# A minibinder at the helical surface of ribonuclease VapC

A phenylalanine sits in a surface helix of the bacterial ribonuclease VapC, with a methionine beside it and a second phenylalanine on a nearby helix. Together they offer a nonpolar patch amid polar and charged side chains. A helical minibinder of 77 residues is set against this site.

Target: MMRVMLDTSAYSAFMRGHPELAHALQQADEIYLNAVIVGELLAGFMRGKYRKKNQLELQQFLASPRVSIVDINEETAERYAVILDALWKAGTPIPTNDIWIAASAMQHGCRLLSADAHYQKVGQIIVGHFEAS

Starting binder: SKKDAVRAIVEYRRGVLADYKAKGKPLTKELKKDFKELKKLAKEFLAKDDTESEEALEIMDKIGDKVRSMGFKYILN

Predicted starting complex, target first:
Amino acid sequence: MMRVMLDTSAYSAFMRGHPELAHALQQADEIYLNAVIVGELLAGFMRGKYRKKNQLELQQFLASPRVSIVDINEETAERYAVILDALWKAGTPIPTNDIWIAASAMQHGCRLLSADAHYQKVGQIIVGHFEAS
Amino acid sequence: SKKDAVRAIVEYRRGVLADYKAKGKPLTKELKKDFKELKKLAKEFLAKDDTESEEALEIMDKIGDKVRSMGFKYILN
Repeated sequence: MMRVMLDTSAYSAFMRGHPELAHALQQADEIYLNAVIVGELLAGFMRGKYRKKNQLELQQFLASPRVSIVDINEETAERYAVILDALWKAGTPIPTNDIWIAASAMQHGCRLLSADAHYQKVGQIIVGHFEAS
Repeated sequence: SKKDAVRAIVEYRRGVLADYKAKGKPLTKELKKDFKELKKLAKEFLAKDDTESEEALEIMDKIGDKVRSMGFKYILN
């Protein structure tokens, strides 16, 4: 069973037809987002010209049979603490939202698809890094 | 470049077709039609000298719409 999680960069790349994302999602058994990722997407749509279209497309994406939003709960928080502590000890901080996304990926055994090099500092997860363009 | 991105999109979709054939999956009339339409739009875009012209941007928008529609139909399902 292959589980992937998409951050904001991966979602956007997929929606642009990025071949690596299209391939990864075609092969995945389960596709996950969490509330932080959805919140970042929605906030970005509010700042753009095509808010309603983008919101409807996200709604359609989330309704897809293999796509789920996973909860942020106490188990997520436990993993957040582990990741934050490791990053602090290594002197390699990353943005707080990224730590929550990584914690969800860790909790659910997901490969995290991202164009952001920050996640390569998180040893607790497997990162599927891709070039944004 | 935008042209390179469009070529990559077409090549990946061609690979999806080949993968379907190799796995014995049916190539529906709808899939074949969608792929033909994507290839036509890609040819129109690749033929533009100025990829920032109004005409080129309109074609790119149509490519984007087609890619998203095909993603929902053939990648996410």

The structures and binding outcomes are all predictions, and no experiment stands behind them. Substitutions are made in the binder, and each design is compared with the parent, the best sequence up to that point.

## I9V/V16A/R68L

I9V/V16A/R68L is expected to lower affinity for the target, and the variant has no reliable docking geometry. In the parent, helix 1 residues I9 and V16 respectively meet target G17 and graze Q26. R68, in helix 3, lies against target M15 and forms a salt bridge with E57, though it is also near the like charge of K53. Leucine cannot form that bridge, and the other substitutions shorten nonpolar side chains.

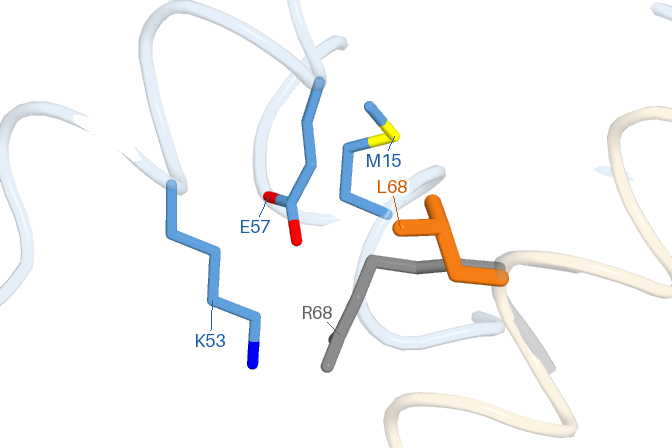
Binder R68L near target M15, K53 and E57, with the old side chain gray, the new one orange and target residues blue. The close-ups each come from a single predicted structure, whose polar contacts are dashed; the text goes by what most predictions agree on, which may be fewer bonds.

## R68K/N77I

For R68K/N77I, the prediction is a large impairment, with no dependable placement on the target. Lysine keeps the charge at 68 but lacks arginine's flat, hydrogen-bonding guanidinium group. Isoleucine makes the terminal residue, previously just brushing target R66, nonpolar. Conserving the charge is evidently not enough in this pairing.

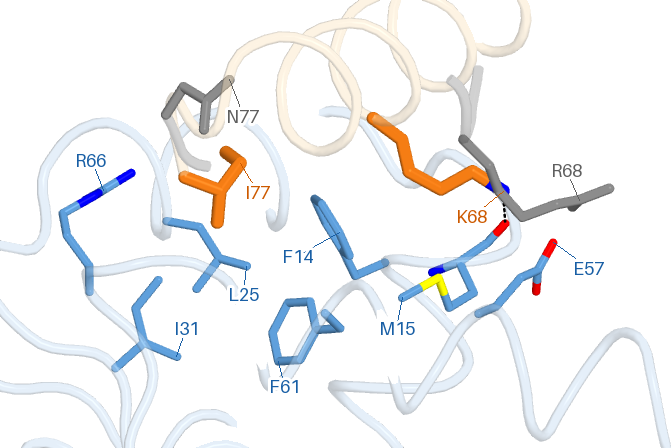
R68K/N77I with target residues including M15, E57 and R66.

## I75W/L76Y

Next to the parent, I75W/L76Y is predicted to bind far worse, and its position becomes uncertain. Binder I75, at the end of helix 3, rests among target F14, A22, L25 and Q26, while L76 in the following loop touches F14 and F61. Two bulky aromatic groups may be more than this surface can accommodate.

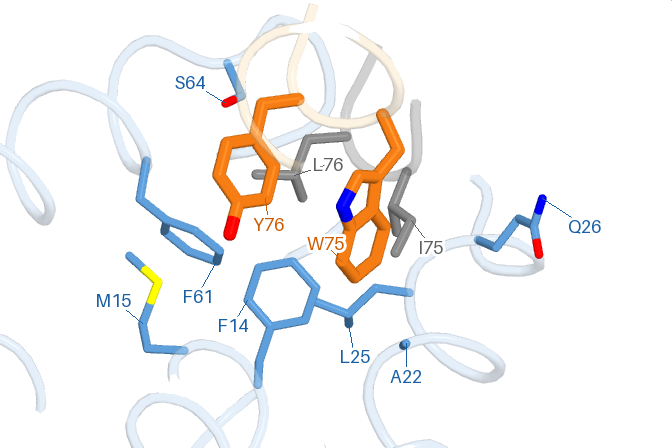
I75W/L76Y laid onto the parent's pose, near target F14, A22, L25, Q26 and F61.

## R68V/F72N

In a word, the forecast for R68V/F72N is worse. V68 still touches target M15 and E57, but the salt bridge is gone. The F72 ring in helix 3 had nestled against target M15, Q60 and F61, whereas asparagine offers only a hydrogen bond to Q60. That bond and a new contact between binder D19 and target Q26 apparently do not repay the losses.

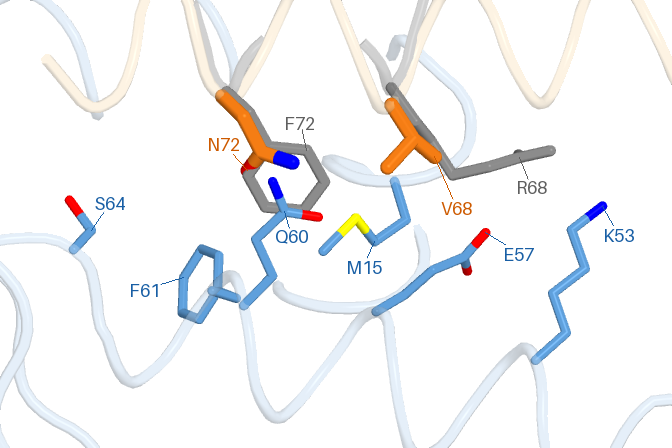
R68V/F72N beside target M15, E57, Q60 and F61.

## Y12W/R68Y/N77Y

The modelled grip of Y12W/R68Y/N77Y is far looser than the parent's, and no clear binding mode emerges. Y12, in helix 1, lies across target P19, A22 and H23, hydrogen-bonding to Q26 and the H23 backbone. Tryptophan widens this ring and removes its hydroxyl, while the tyrosines remove the charge at 68 and enlarge the terminus. Any of these could be responsible.

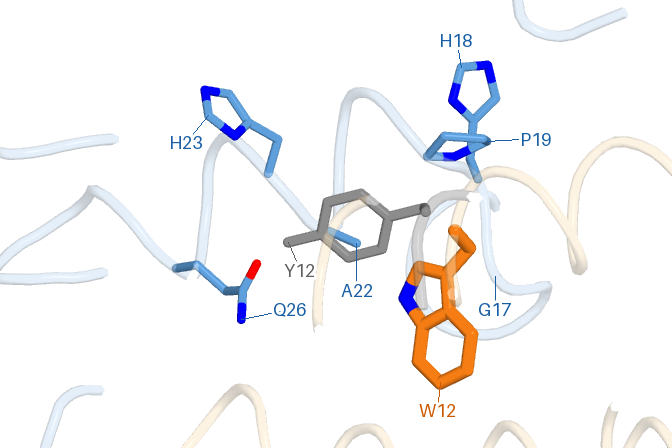
Y12W near target P19, A22, H23 and Q26.

## I9V/Y20W/L76H

I9V/Y20W/L76H is expected to reduce affinity sharply, leaving the binder without a credible position. Valine shortens the side chain facing target G17, and binder Y20 has no lasting target contact to lose. Histidine puts a polar ring where leucine meets target F14 and F61, plausibly a poor match for those nonpolar neighbours.

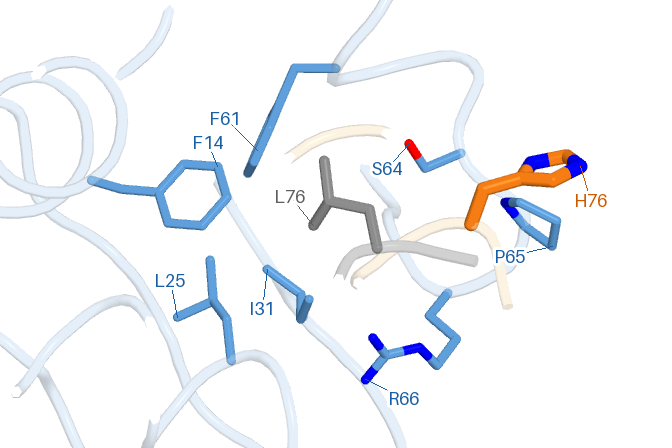
L76H among target residues including F14, F61 and S64.

## M60K/G71T

M60K/G71T is a probable improvement on the target. Both positions lie in helix 3. G71 scarcely reaches target F14, but threonine supplies a side chain that rests against it. K60 makes only a glancing contact with target S133, where methionine made no steady one.

The binder also shifts. Its F72 now reaches F14, and its G15 backbone hydrogen-bonds to target Q26. Binder Y12 loses its own bond to Q26, D65 loses a salt bridge to target K53, and R68 leaves that lysine's like charge. Better coverage of F14 is a likely explanation, although neither substitution is tested alone. This design becomes the parent.

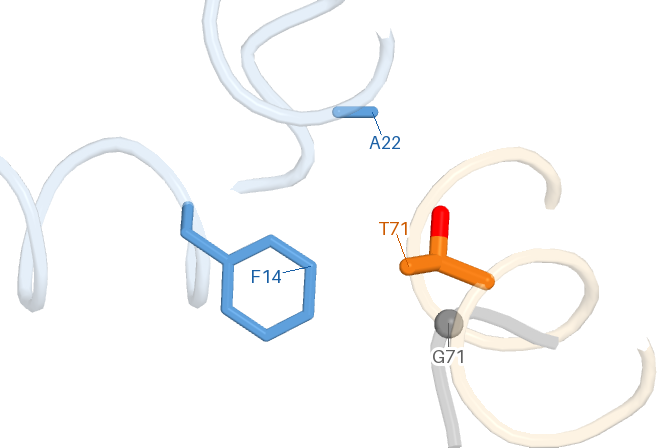
G71T beside target F14 and A22.

## D19Y/R68Q/F72M

Compared with the new parent, D19Y/R68Q/F72M is predicted to bind much less well, with no settled orientation. Binder F72 now spans target F14, M15, Q60 and F61, and flexible methionine may not reproduce its broad, rigid face. Glutamine also shortens and neutralizes the residue against M15, while tyrosine adds bulk at position 19, which only skims target Q26.

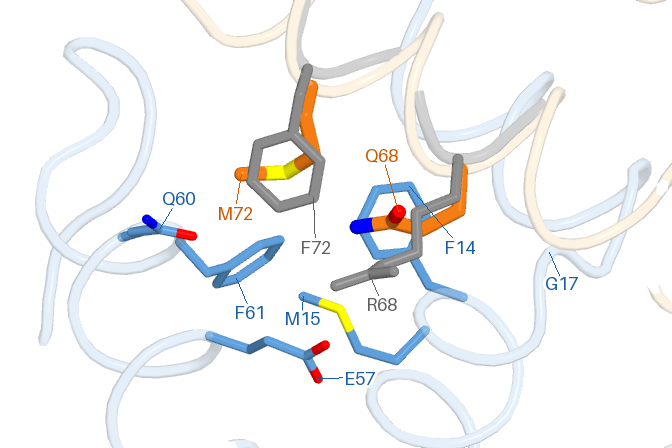
R68Q/F72M near target F14, M15, Q60 and F61.

## Y12F/K25L/I75V

The computed verdict on Y12F/K25L/I75V is far better. Binder F12 keeps the ring against target A22 and H23 and adds contact with Q26. The tyrosine hydroxyl had already lost its bond to Q26, so removing it may spare a polar group an unrewarding position. V75 retains isoleucine's contact with Q26 and its backbone hydrogen bond to target R66, and loop position 25 stays clear of the target.

These modest contact changes do not fully explain so large a gain. All three substitutions pass into the parent.

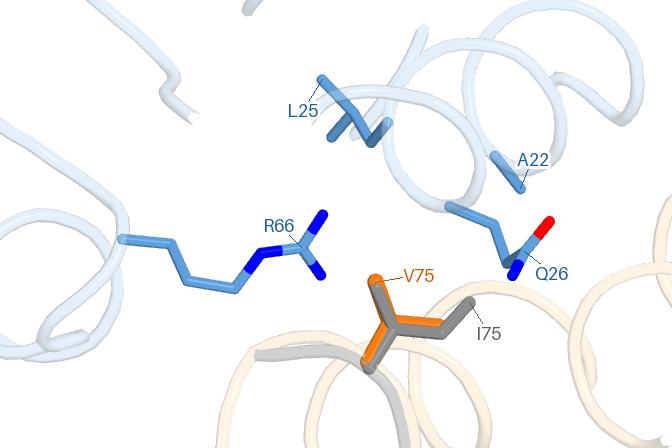
I75V near target A22, L25, Q26 and R66.

## F72M/L76A

F72M/L76A has a far weaker predicted hold on the target, and its docking is unresolved. In this parent, L76 touches target F14, F61 and S64, with a backbone hydrogen bond to S64. Cutting it to alanine while removing the F72 ring probably strips much of the cover from both target phenylalanines.

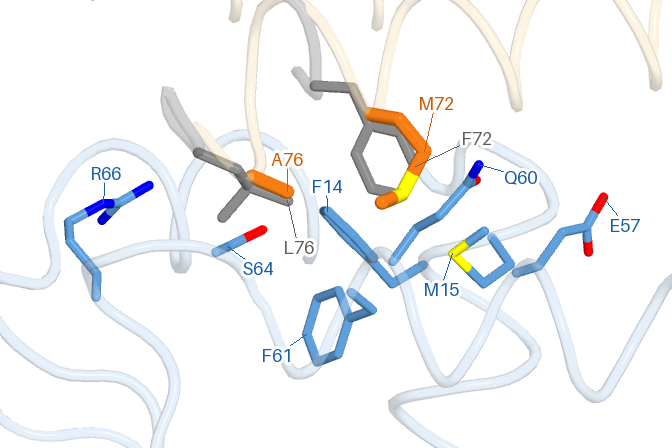
F72M/L76A with target F14, M15, Q60, F61 and S64.

## A8M/V16I/R68Y

A8M/V16I/R68Y is expected to cost a great deal of affinity, and no trustworthy complex results. A8, in helix 1, sits against target P19 and E20, where methionine may lack room. R68 now hydrogen-bonds to the backbone of target M15 as well as lying against that residue, an arrangement tyrosine is unlikely to copy. V16I enlarges a marginal contact with target Q26.

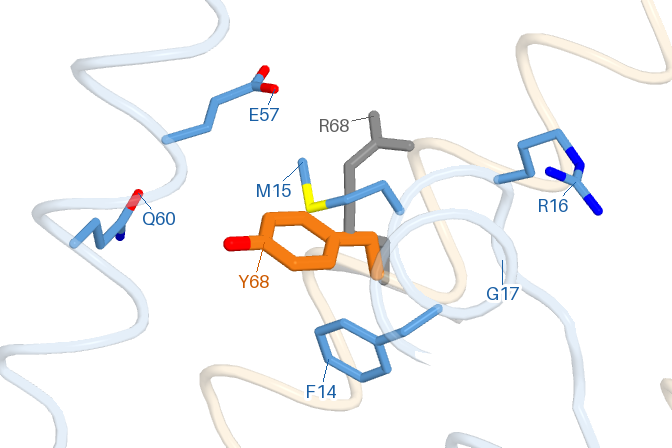
R68Y near target residues including M15, R16 and G17.

## G64F/T71G/F72L

For G64F/T71G/F72L, severe impairment is probable, and the binder cannot be placed with assurance. T71G removes the side chain resting on target F14, and F72L trades the neighbouring ring for a smaller group. G64F adds bulk where helix 3 passes target R16 and G17. Lost cover and new crowding could both contribute.

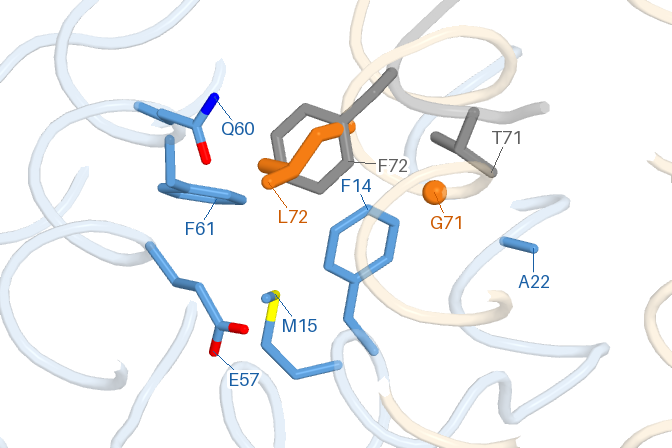
T71G/F72L beside target F14, M15, Q60 and F61.

## I9V/F12H/L76V

Beside the parent, I9V/F12H/L76V is modelled as a far poorer binder with no well-defined seat. The valines shorten binder I9, now against target P19, and L76, against F14 and F61. Histidine makes the ring facing target A22 and H23 smaller and more polar. Nonpolar contact is probably weakened in both parts of the interface.

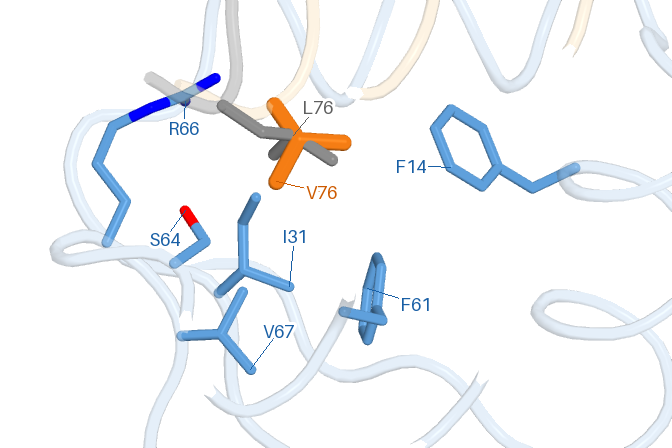
L76V near target F14, F61, S64 and R66.

## A8G/F12Y/R68F

In brief, A8G/F12Y/R68F is predicted to be much worse, and its binding mode is uncertain. Glycine removes the methyl group against target P19 and E20 and may loosen helix 1. Phenylalanine at 68 cannot hydrogen-bond to the target M15 backbone. The hydroxyl also returns at 12, but with these companions the reversal cannot establish what Y12F contributes.

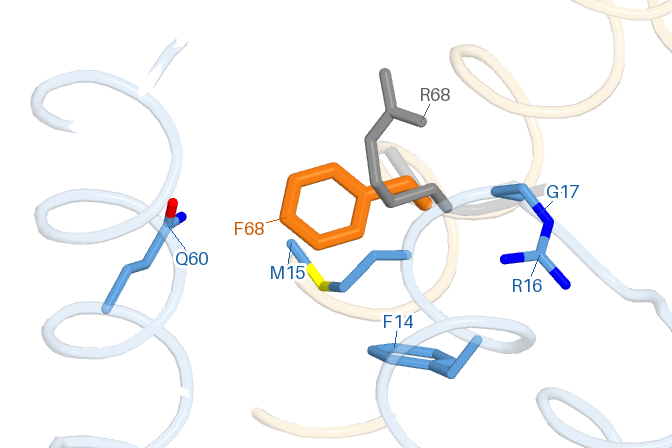
R68F beside target F14, M15, R16 and G17.

## A8E/T71L/F72L

The computed grip of A8E/T71L/F72L is much looser, and the binder moves. E8 loses alanine's contacts with target P19 and E20, perhaps because the two glutamates repel. L71 touches target M15 and G17 as well as F14, while L72 keeps M15, Q60 and F61 but loses F14.

Elsewhere, binder D19 gains contact with target Q26, V75 reaches F14, and D65 regains its salt bridge to K53. However, binder I9, E11 and F12 part from target P19, H23 and A22, respectively. The gains apparently cannot offset this loosening of helix 1.

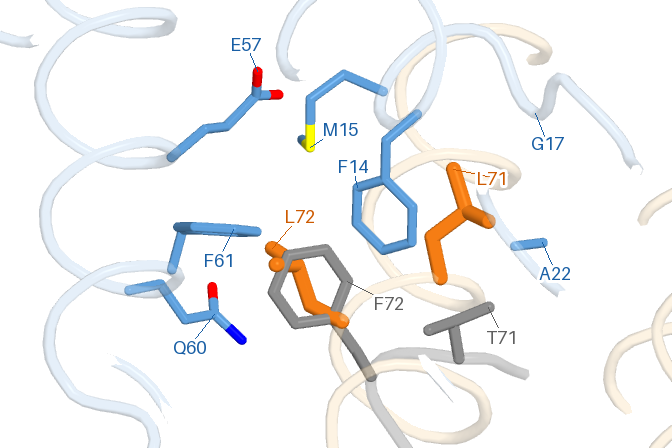
T71L/F72L with target F14, M15, G17, Q60 and F61.

## F12L/R68F

F12L/R68F is expected to lower affinity steeply, and no convincing arrangement is found. Leucine lacks the flat face that binder F12 presents to target A22, H23 and Q26, and phenylalanine again removes the side-chain bond from 68 to the target M15 backbone. Nonpolar character alone seems insufficient at one or both positions.

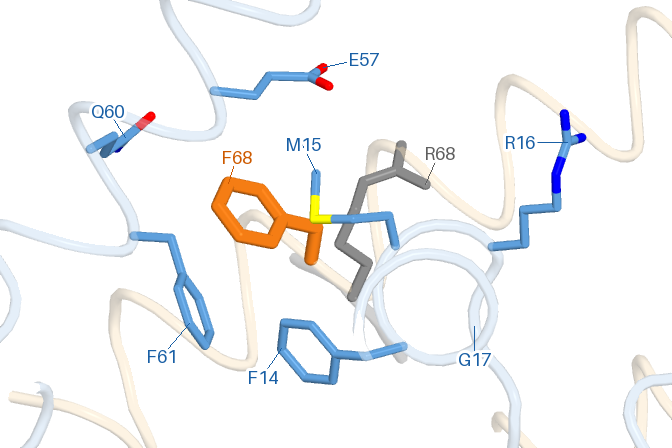
R68F near target M15, R16, G17 and E57.

## K48L/A56G

K48L/A56G registers as a probable improvement. Neither loop position 48 nor helix 3 position 56 holds a steady target contact before or after. The only new proximity brings binder D4 near the like charge of target E20, so the contacts do not explain the gain. An indirect effect on the binder's fold is possible. The pair is carried forward.

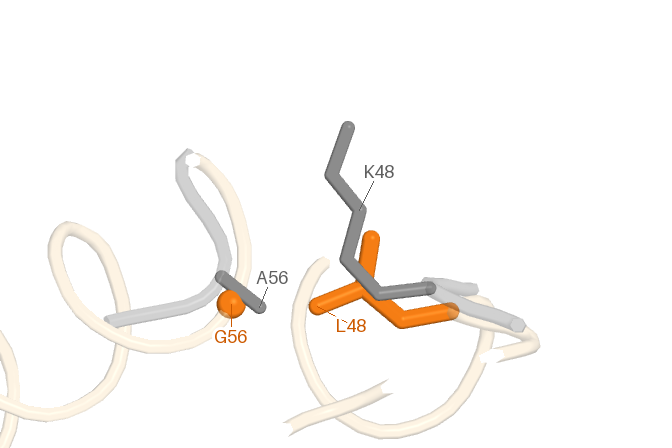
K48L/A56G, with no target residue close enough to be drawn.

## F12V/V75I

Against this parent, F12V/V75I is predicted to bind far worse, without a reliable fit. Valine removes the ring lying on target A22, H23 and Q26, and isoleucine restores the starting side chain at 75, beside Q26. Since I75 is compatible with earlier complexes, the lost ring is the likelier cause, though it is not isolated.

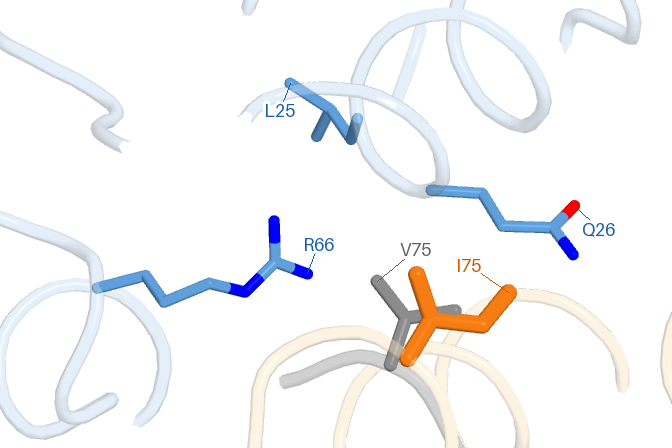
V75I beside target L25, Q26 and R66.

## The resulting complex

The best design overall carries Y12F/K25L/K48L/A56G/M60K/G71T/I75V. Its interface is modelled with confidence, and it is predicted to bind far better than the starting binder.

Final binder: SKKDAVRAIVEFRRGVLADYKAKGLPLTKELKKDFKELKKLAKEFLALDDTESEEGLEIKDKIGDKVRSMTFKYVLN

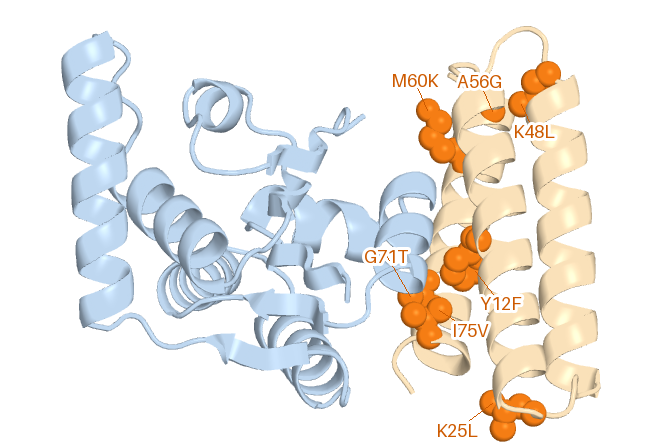
The whole final complex, with the target pale blue, the binder pale orange and side chains that differ from the start shown as orange spheres.

## What VapC wants from a binder

The predictions favor close nonpolar cover of target F14, M15 and F61. The binder supplies it with a compact side chain at 71, phenylalanine at 72 and leucine at 76, whose backbone also bonds to target S64. Arginine is favored at 68, where it lies against M15 and hydrogen-bonds to its backbone.

Along helix 1, the predictions favor alanine at 8 against target P19 and E20, isoleucine at 9 against P19, and phenylalanine at 12 across A22, H23 and Q26. Binder E11 adds contact with H23, while V75 and the G15 backbone engage Q26.

The changes to avoid, by the same predictions, are removal of the ring at 12 or 72, replacement of R68, acidic charge at 8, large aromatics at 75 and 76, and a shorter or polar side chain at 76. Because every design combines substitutions, these preferences are inferred from patterns across designs, and none is established for a position alone.